Scientist: How does a small helical protein hold a surface that mixes arginine-rich helices with a loop of glycine, proline and nonpolar side chains? That is the problem posed by this winged helix-turn-helix transcriptional regulator from Micromonospora.

The target sequence is: MLDGAPRLDDRPARATTGTGDAGRRRRTGPVELVTVPVGAAAEPARTGLVLRPVRRTALLDGAPLALTRREYDLLLFLAHRPDQALGREELLREVWGHGPCLGARTVDVHVSRLRHKLADRGPVITTVHGIGYRLDRAERLRIAAG

The starting 72-residue minibinder is: SNNSPAMTAYLLNDLKVILAEQKAQKKKVDKAHREFKASDGKDEKAKFDKYSAEMDKLEDLGDEWLEVKAQL

Structure prediction before any mutation:
């Protein structure tokens, strides 16, 4: 399997699948904040991605997922803005700040790294041609309290 | 602000030094990006990894710049 990172700027921008019209993507927000009661739903988040923002941890299919600080911040920012295509310049400013010398390609690099780490098991970061990036398959993501 | 005039001048000089380092590092990032874009499949992963590593160094300098800026 060629598991290499996607080529920046070489990905087809036309994505007629997984965009906008899949009935299974109708989630109302990034916040599926679930505190799991002991004994009632002991392992409800074994599949998919679970983020714990206070602890800054991530689990993918129940196993620890190592994310750099910026990978985590980018993913969390996207997860809080469901169904929104977010521009690369906006993502750069909001996740990396207003410093000099970084360009929008910084975002592309991190998206490529996140896509590799999430593979086919987590939410999907979709390129929206002419705009930027959007988080899809948010049913595969939970943001847990604590 | 909590800064004396002397501390402010020191911090402003630090920002200039870091910016010069960022500009030099950006040239390395741009070179690595061109090499990645020029790859035709055989070295693609290695070229991407180099490009990504150089980008990480630029990001670290960016964080350092912002940390100094926040003290102003």
């Amino acid at each position: 399997m060629l598991d290499g990172a996607p080529r920046l700027d070489d990905r087809p921008a036309r994505a007629t699948t997984g965009t906008g019209d899949a009935g299974r993507r109708r989630r109302t927000g990034p916040v599926e904040l679930v505190t799991v009661p002991v004994g009632a739903a002991a392992e409800p988040a074994r599949t998919g991605l679970v983020l714990r923002p206070v602890r800054r941890t991530a689990l993918l299919d129940g196993a620890p997922l190592a994310l750099t600080r910026r990978e985590y911040d980018l993913l969390l920012f996207l997860a809080h803005r469901p169904d929104q295509a977010l521009g690369r310049e906006e993502l750069l400013r909001e996740v990396w700040g207003h410093g000099p010398c970084l360009g929008a390609r910084t975002v592309d690099v991190h998206v490529s790294r996140l896509r590799h780490k999430l593979a086919d098991r987590g939410p999907v970061i979709t390129t929206v041609h002419g705009i930027g990036y959007r988080l899809d398959r948010a049913e595969r993501l939970r943001i847990a309290a604590g | 602000s909590n800064n004396s005039p002397a501390m402010t001048a020191y911090l402003l000089n630090d920002l200039k030094v870091i910016l010069a380092e960022q500009k030099a590092q950006k040239k390395k990032v741009d070179k690595a990006h061109r090499e990645f874009k020029a790859s035709d499949g055989k070295d693609e992963k290695a070229k991407f990894d180099k490009y990504s590593a150089e980008m990480d160094k630029l990001e670290d300098l960016g964080d350092e710049w912002l940390e100094v800026k926040a003290q102003l």

Colleague: It has to accommodate both charge and grease. Every structure and binding change here is a computed prediction, with nothing measured at the bench. Each candidate mutates the binder and is compared with the current lead, initially the starting design.

Scientist: Take Q22M, in the binder's first helix. The glutamine hydrogen-bonds to the backbone of target P100 and rests against C101.

Colleague: It is predicted to bind far better and becomes the current lead. Methionine lies against both loop residues, and binder K26 now reaches C101 too. A long, flexible, nonpolar side chain probably suits this loop well enough to outweigh the lost hydrogen bond.

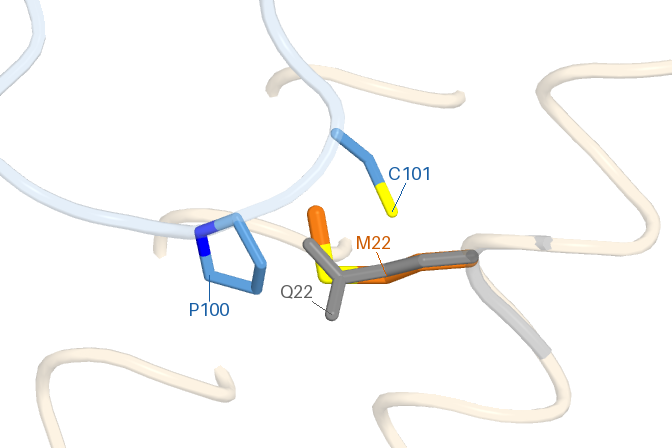
Q22M is shown beside target P100 and C101, with the old side chain gray, the new one orange and target residues blue. Throughout, dashed lines are the polar contacts of just the one model drawn; the text follows the consensus of the predictions, so the two can differ.

Scientist: What about K45Y, in the second helix? The lysine touches target T19 and sits near the like charge of R25.

Colleague: That ranks lower. Tyrosine only grazes target D9, and the binder shifts, with its H33 hydrogen-bonding to target R105. Removing a possible repulsion apparently does not make up for the ring's poor fit.

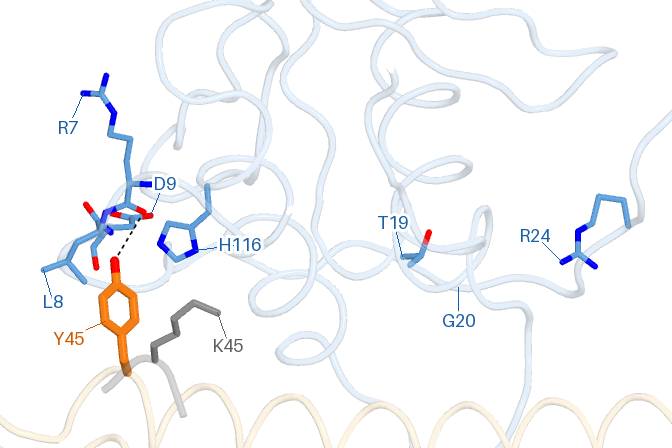
K45Y is shown with target residues including D9, T19 and R24.

Scientist: And K26L, where the first-helix lysine leans on target C101?

Colleague: It is expected to hurt. Leucine meets target L102 and T106 instead, with the binder in a different pose. Those contacts look reasonable, but may come at the expense of the earlier arrangement.

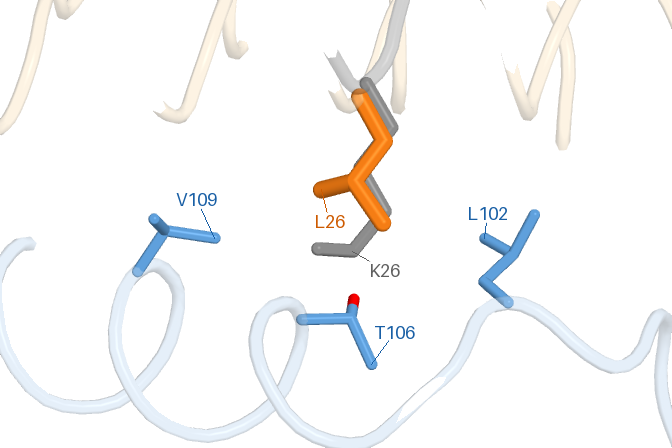
K26L is overlaid near target L102, T106 and V109.

Scientist: Binder E44, in the second helix, only brushes target R11. What does E44A do?

Colleague: Predicted binding is about the same. Alanine makes no lasting contact, though the binder moves and its H33 hydrogen-bonds to target R105. The glutamate seems to contribute little.

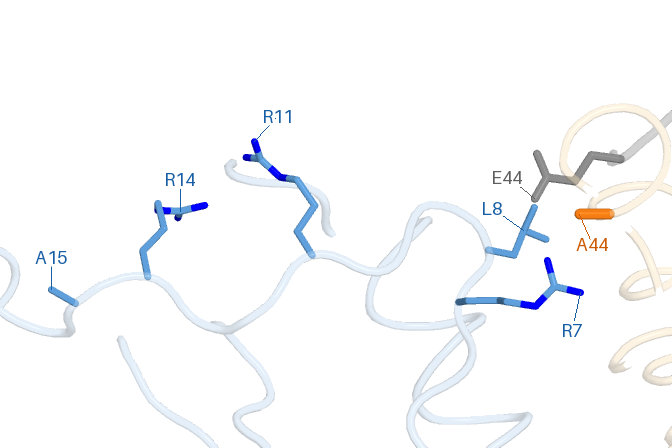
E44A is shown with target R7, L8, R11, R14 and A15.

Scientist: How about E59Q? This second-helix glutamate hydrogen-bonds to target W96 and nestles against it, L102 and T106.

Colleague: It is predicted to impair binding severely. The binder can no longer be placed reliably, so there are no new contacts to interpret. Glutamine keeps the size but drops the charge, suggesting that the carboxylate matters, perhaps as a hydrogen-bond acceptor near target R70 and H110.

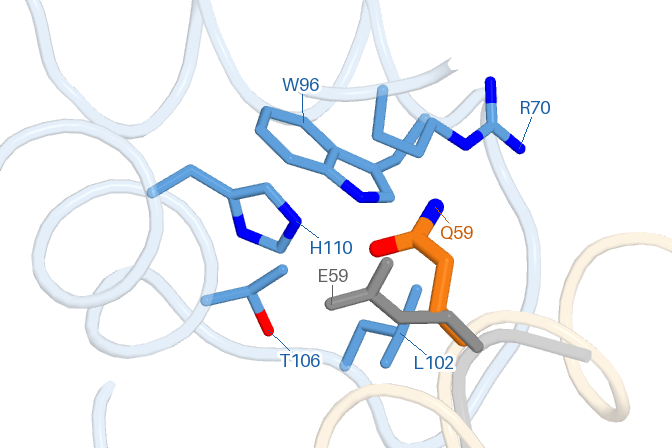
E59Q is overlaid on the lead's pose beside target R70, W96, L102, T106 and H110.

Scientist: One helical turn back, M55 lies against target R105 and T106. What happens with M55Q?

Colleague: The ranking hardly moves. Glutamine still touches T106 and now hydrogen-bonds to it, while the binder shifts and its L58 loses target C101. The polar gain may offset the lost nonpolar contact. The current lead keeps methionine.

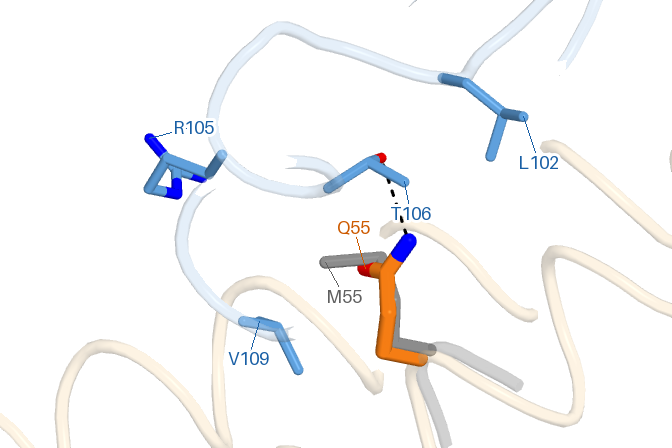
M55Q is shown with target L102, R105, T106 and V109.

Scientist: Consider D30Y, in the first helix. The aspartate makes only glancing contact with target R105.

Colleague: That candidate ranks far lower. Tyrosine lies against target R105 and V109 and hydrogen-bonds to the T106 backbone, and binder E59 gains contact with target R70. But as the binder moves, its M22 and K26 lose target C101, and its F48 loses S112. The bulky ring probably makes its contacts by displacing more useful ones.

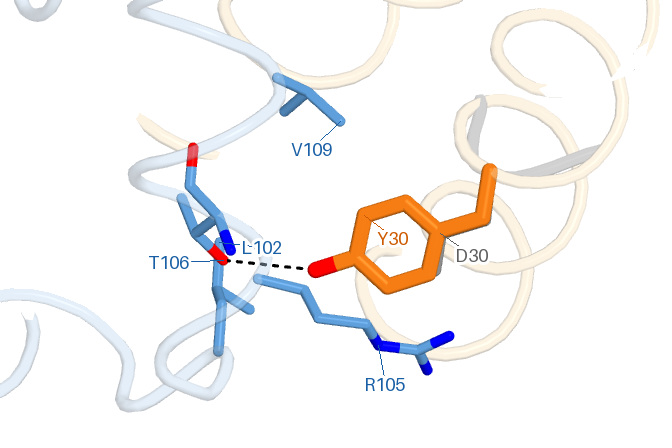
D30Y is overlaid near target L102, R105, T106 and V109.

Scientist: What of L19V? That first-helix leucine rests on target P100.

Colleague: It is predicted to bind worse. Valine scarcely reaches the proline, binder K26 and L58 lose target C101, and binder L66 loses G99. The shorter side chain seems to loosen the hold along the loop.

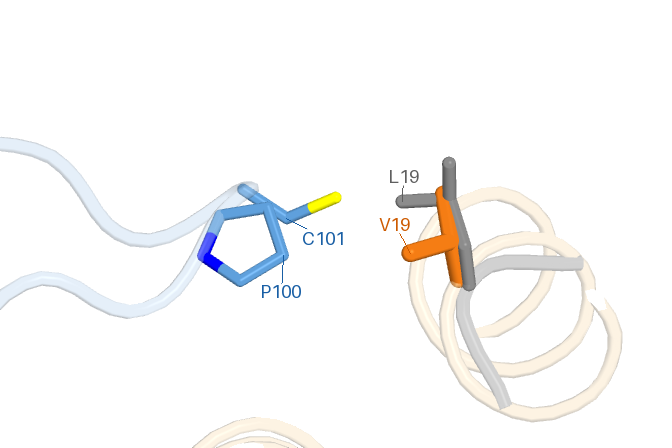
L19V is shown beside target P100 and C101.

Scientist: And A53E, at a second-helix position with no consistent target contact?

Colleague: No real change in binding is predicted. The binder shifts, but glutamate finds no lasting partner either. An added acid probably offers little unless it can reach one of the target's positive charges.

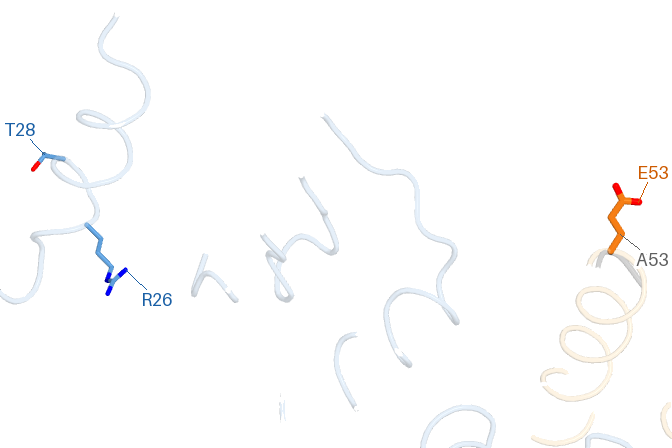
A53E is shown with target R26 and T28.

Scientist: What if E44R reverses the charge of the glutamate that skims target R11?

Colleague: It ranks about level with the current lead. As with alanine, there is no persistent contact, the binder moves, and its H33 hydrogen-bonds to target R105. Acidic, neutral and basic residues all fare alike, so charge seems unimportant here.

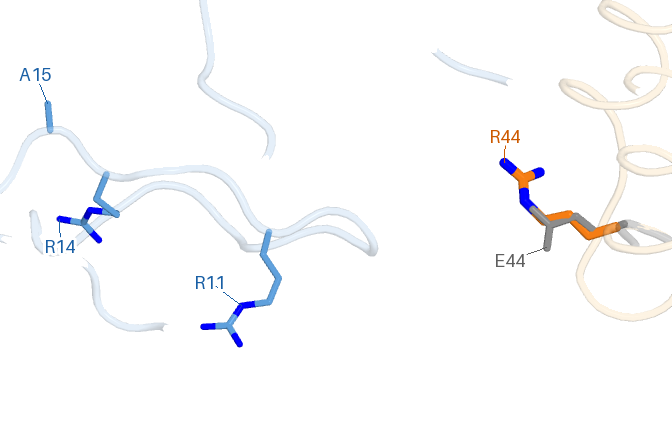
E44R is shown with target R11, R14 and A15.

Scientist: How does M22V fare? The methionine spans target P100 and C101.

Colleague: It is expected to hurt badly. Valine retains only C101, and in the altered pose binder M55 loses target R105. Being nonpolar is apparently insufficient: glutamine has length and valine has grease, but methionine offers both. Valine's branching also suits a helix less well.

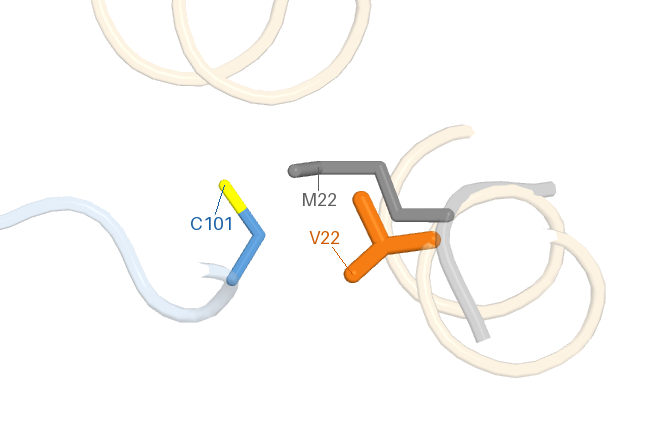
M22V is overlaid beside target C101.

Scientist: Take K45R, replacing the lysine that touches target T19 near R25.

Colleague: Predicted binding is essentially unchanged. Arginine hydrogen-bonds to target H116 as the binder shifts, for no net gain. Set beside tyrosine, this suggests that a long, flexible, basic side chain is better tolerated here than a ring.

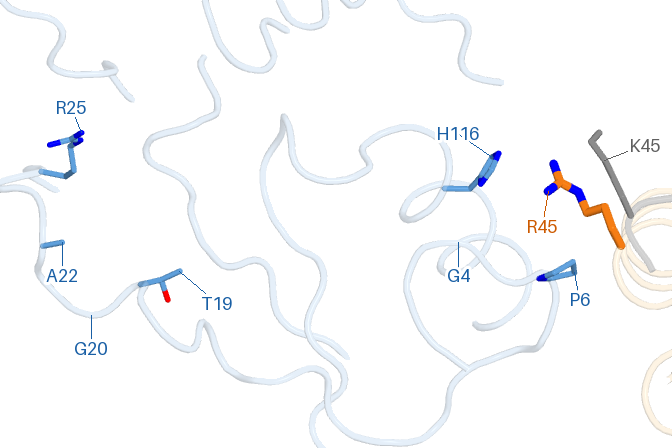
K45R is shown with target residues including T19, R25 and H116.

Scientist: In the first helix, F36 lightly touches target R11. What does F36R do?

Colleague: It is predicted to impair binding. Arginine has no stable target contact, and the binder shifts. The contacts explain little, although the new charge might repel R11, or the ring might help support the binder's own fold.

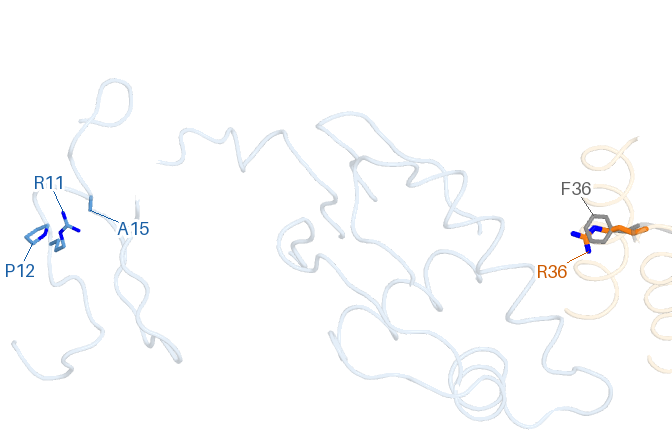
F36R is shown with target R11, P12 and A15.

Scientist: And Y51F? This second-helix tyrosine sits against target V109.

Colleague: It is predicted to bind far worse. Phenylalanine keeps V109 and adds target R105, which also hydrogen-bonds to binder H33 in the shifted pose. The hydroxyl is the only chemical difference, so it appears important, but the contacts do not show why.

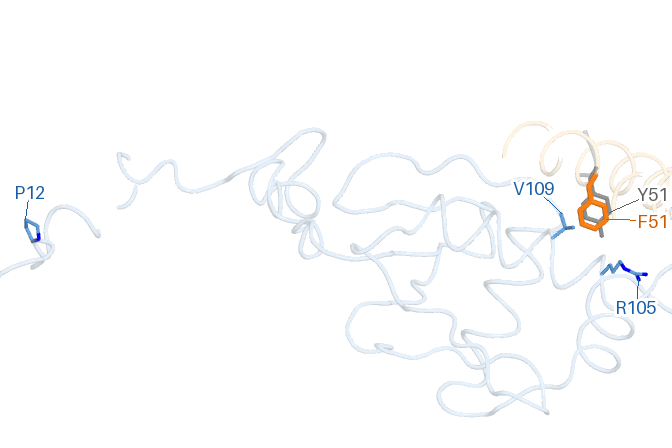
Y51F is shown with target P12, R105 and V109.

Scientist: Nearby, binder F48 lies across target V109, S112 and R113. What about F48W?

Colleague: That ranks lower. Tryptophan keeps V109 and S112 but loses R113, which forms a hydrogen bond with the backbone of binder S52 as the pose adjusts. The larger ring probably fits this patch of helix less closely.

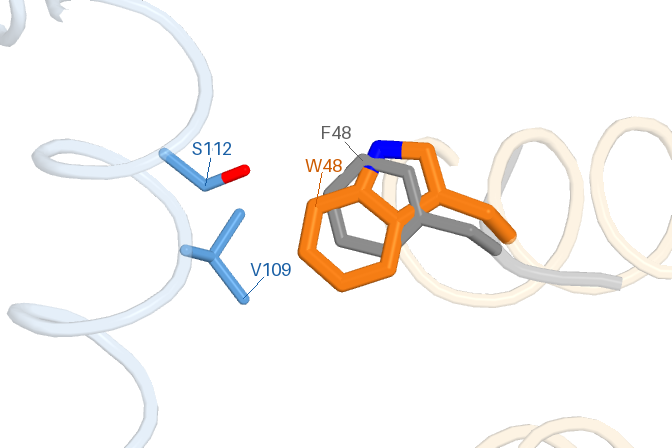
F48W is overlaid beside target V109 and S112.

Scientist: What happens with G62N? This second-helix glycine has no regular contact with the target.

Colleague: It is predicted to improve binding, so the current lead now carries Q22M+G62N. With a shift in pose, asparagine hydrogen-bonds to the backbone of target W96 and touches L102. It probably fills unused space while supplying a polar partner for that backbone. Replacing glycine may also steady the helix.

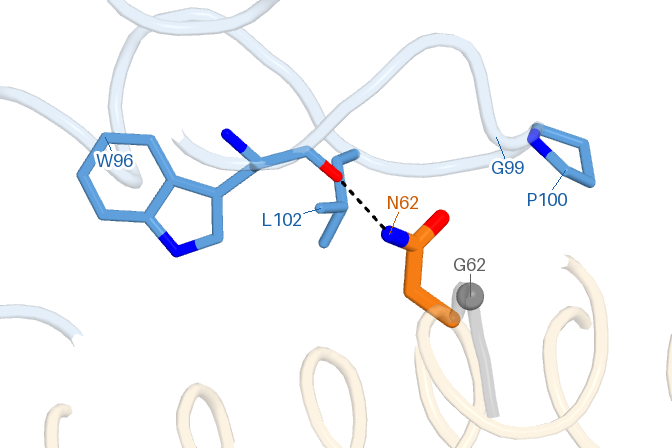
G62N is shown with target W96, G99, P100 and L102.

Scientist: And F48A? In this lead, the phenylalanine contacts target V109 and R113.

Colleague: The candidate ranks far lower. Alanine holds neither residue, and although the binder moves and its S52 backbone hydrogen-bonds to R113, that does not compensate. Together with tryptophan, this suggests that the patch needs a substantial side chain of about phenylalanine's size.

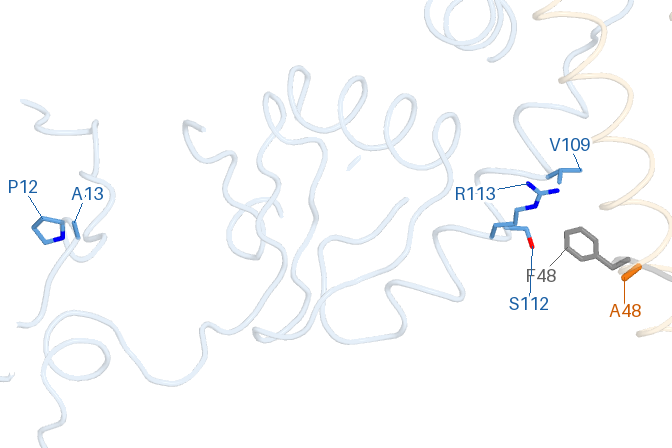
F48A is shown with target P12, A13, V109, S112 and R113.

Scientist: How about F36Y, at the phenylalanine that grazes target R11?

Colleague: It ranks about the same, so phenylalanine stays. Tyrosine makes no lasting target contact. Since tyrosine is tolerated and arginine is not, keeping a ring or avoiding positive charge may matter more here than touching the target.

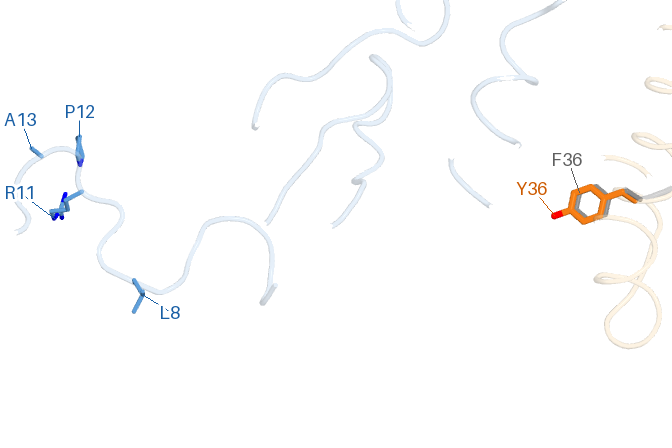
F36Y is shown with target L8, R11, P12 and A13.

Scientist: Which design comes out best overall?

Colleague: Q22M+G62N, which has a confidently modelled interface and is predicted to bind far better than the start. Its sequence is: SNNSPAMTAYLLNDLKVILAEMKAQKKKVDKAHREFKASDGKDEKAKFDKYSAEMDKLEDLNDEWLEVKAQL

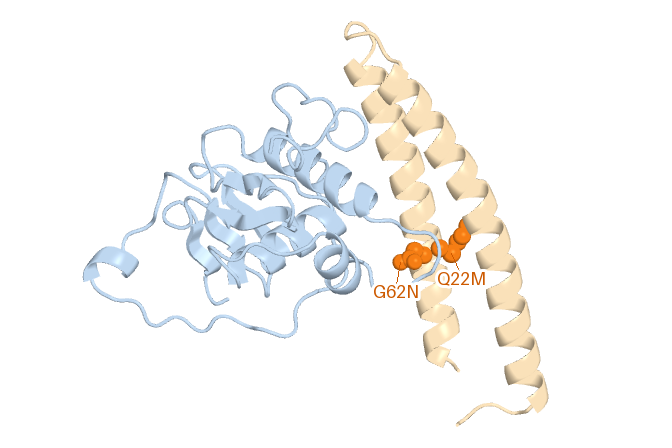
The final complex shows the target in pale blue, the binder in pale orange and the side chains changed from the start as orange spheres.

Scientist: So what does this target want from a binder?

Colleague: The predictions favor nonpolar side chains with enough reach at the target's P100 and C101, supplied by binder L19 and M22. On the helix bearing target V109 and R113, they favor phenylalanine at binder position 48 and tyrosine at 51. Around target W96, they favor glutamate at 59 and asparagine at 62, both making hydrogen bonds.

Acids also meet the target's arginines in the final model: binder D56 pairs with R113, E59 and D60 with R70, and D63 with R69 and R70, though only E59 is probed by mutation. Binder positions 44, 53 and 55 tolerate the changes tried.

The predictions argue against shortening 19 or 22, resizing 48, removing the hydroxyl at 51 or neutralizing 59. They also disfavor leucine at 26, tyrosine at 30 or 45, and arginine at 36. A new contact seems most useful when it leaves the hold on the target's loop and helices intact.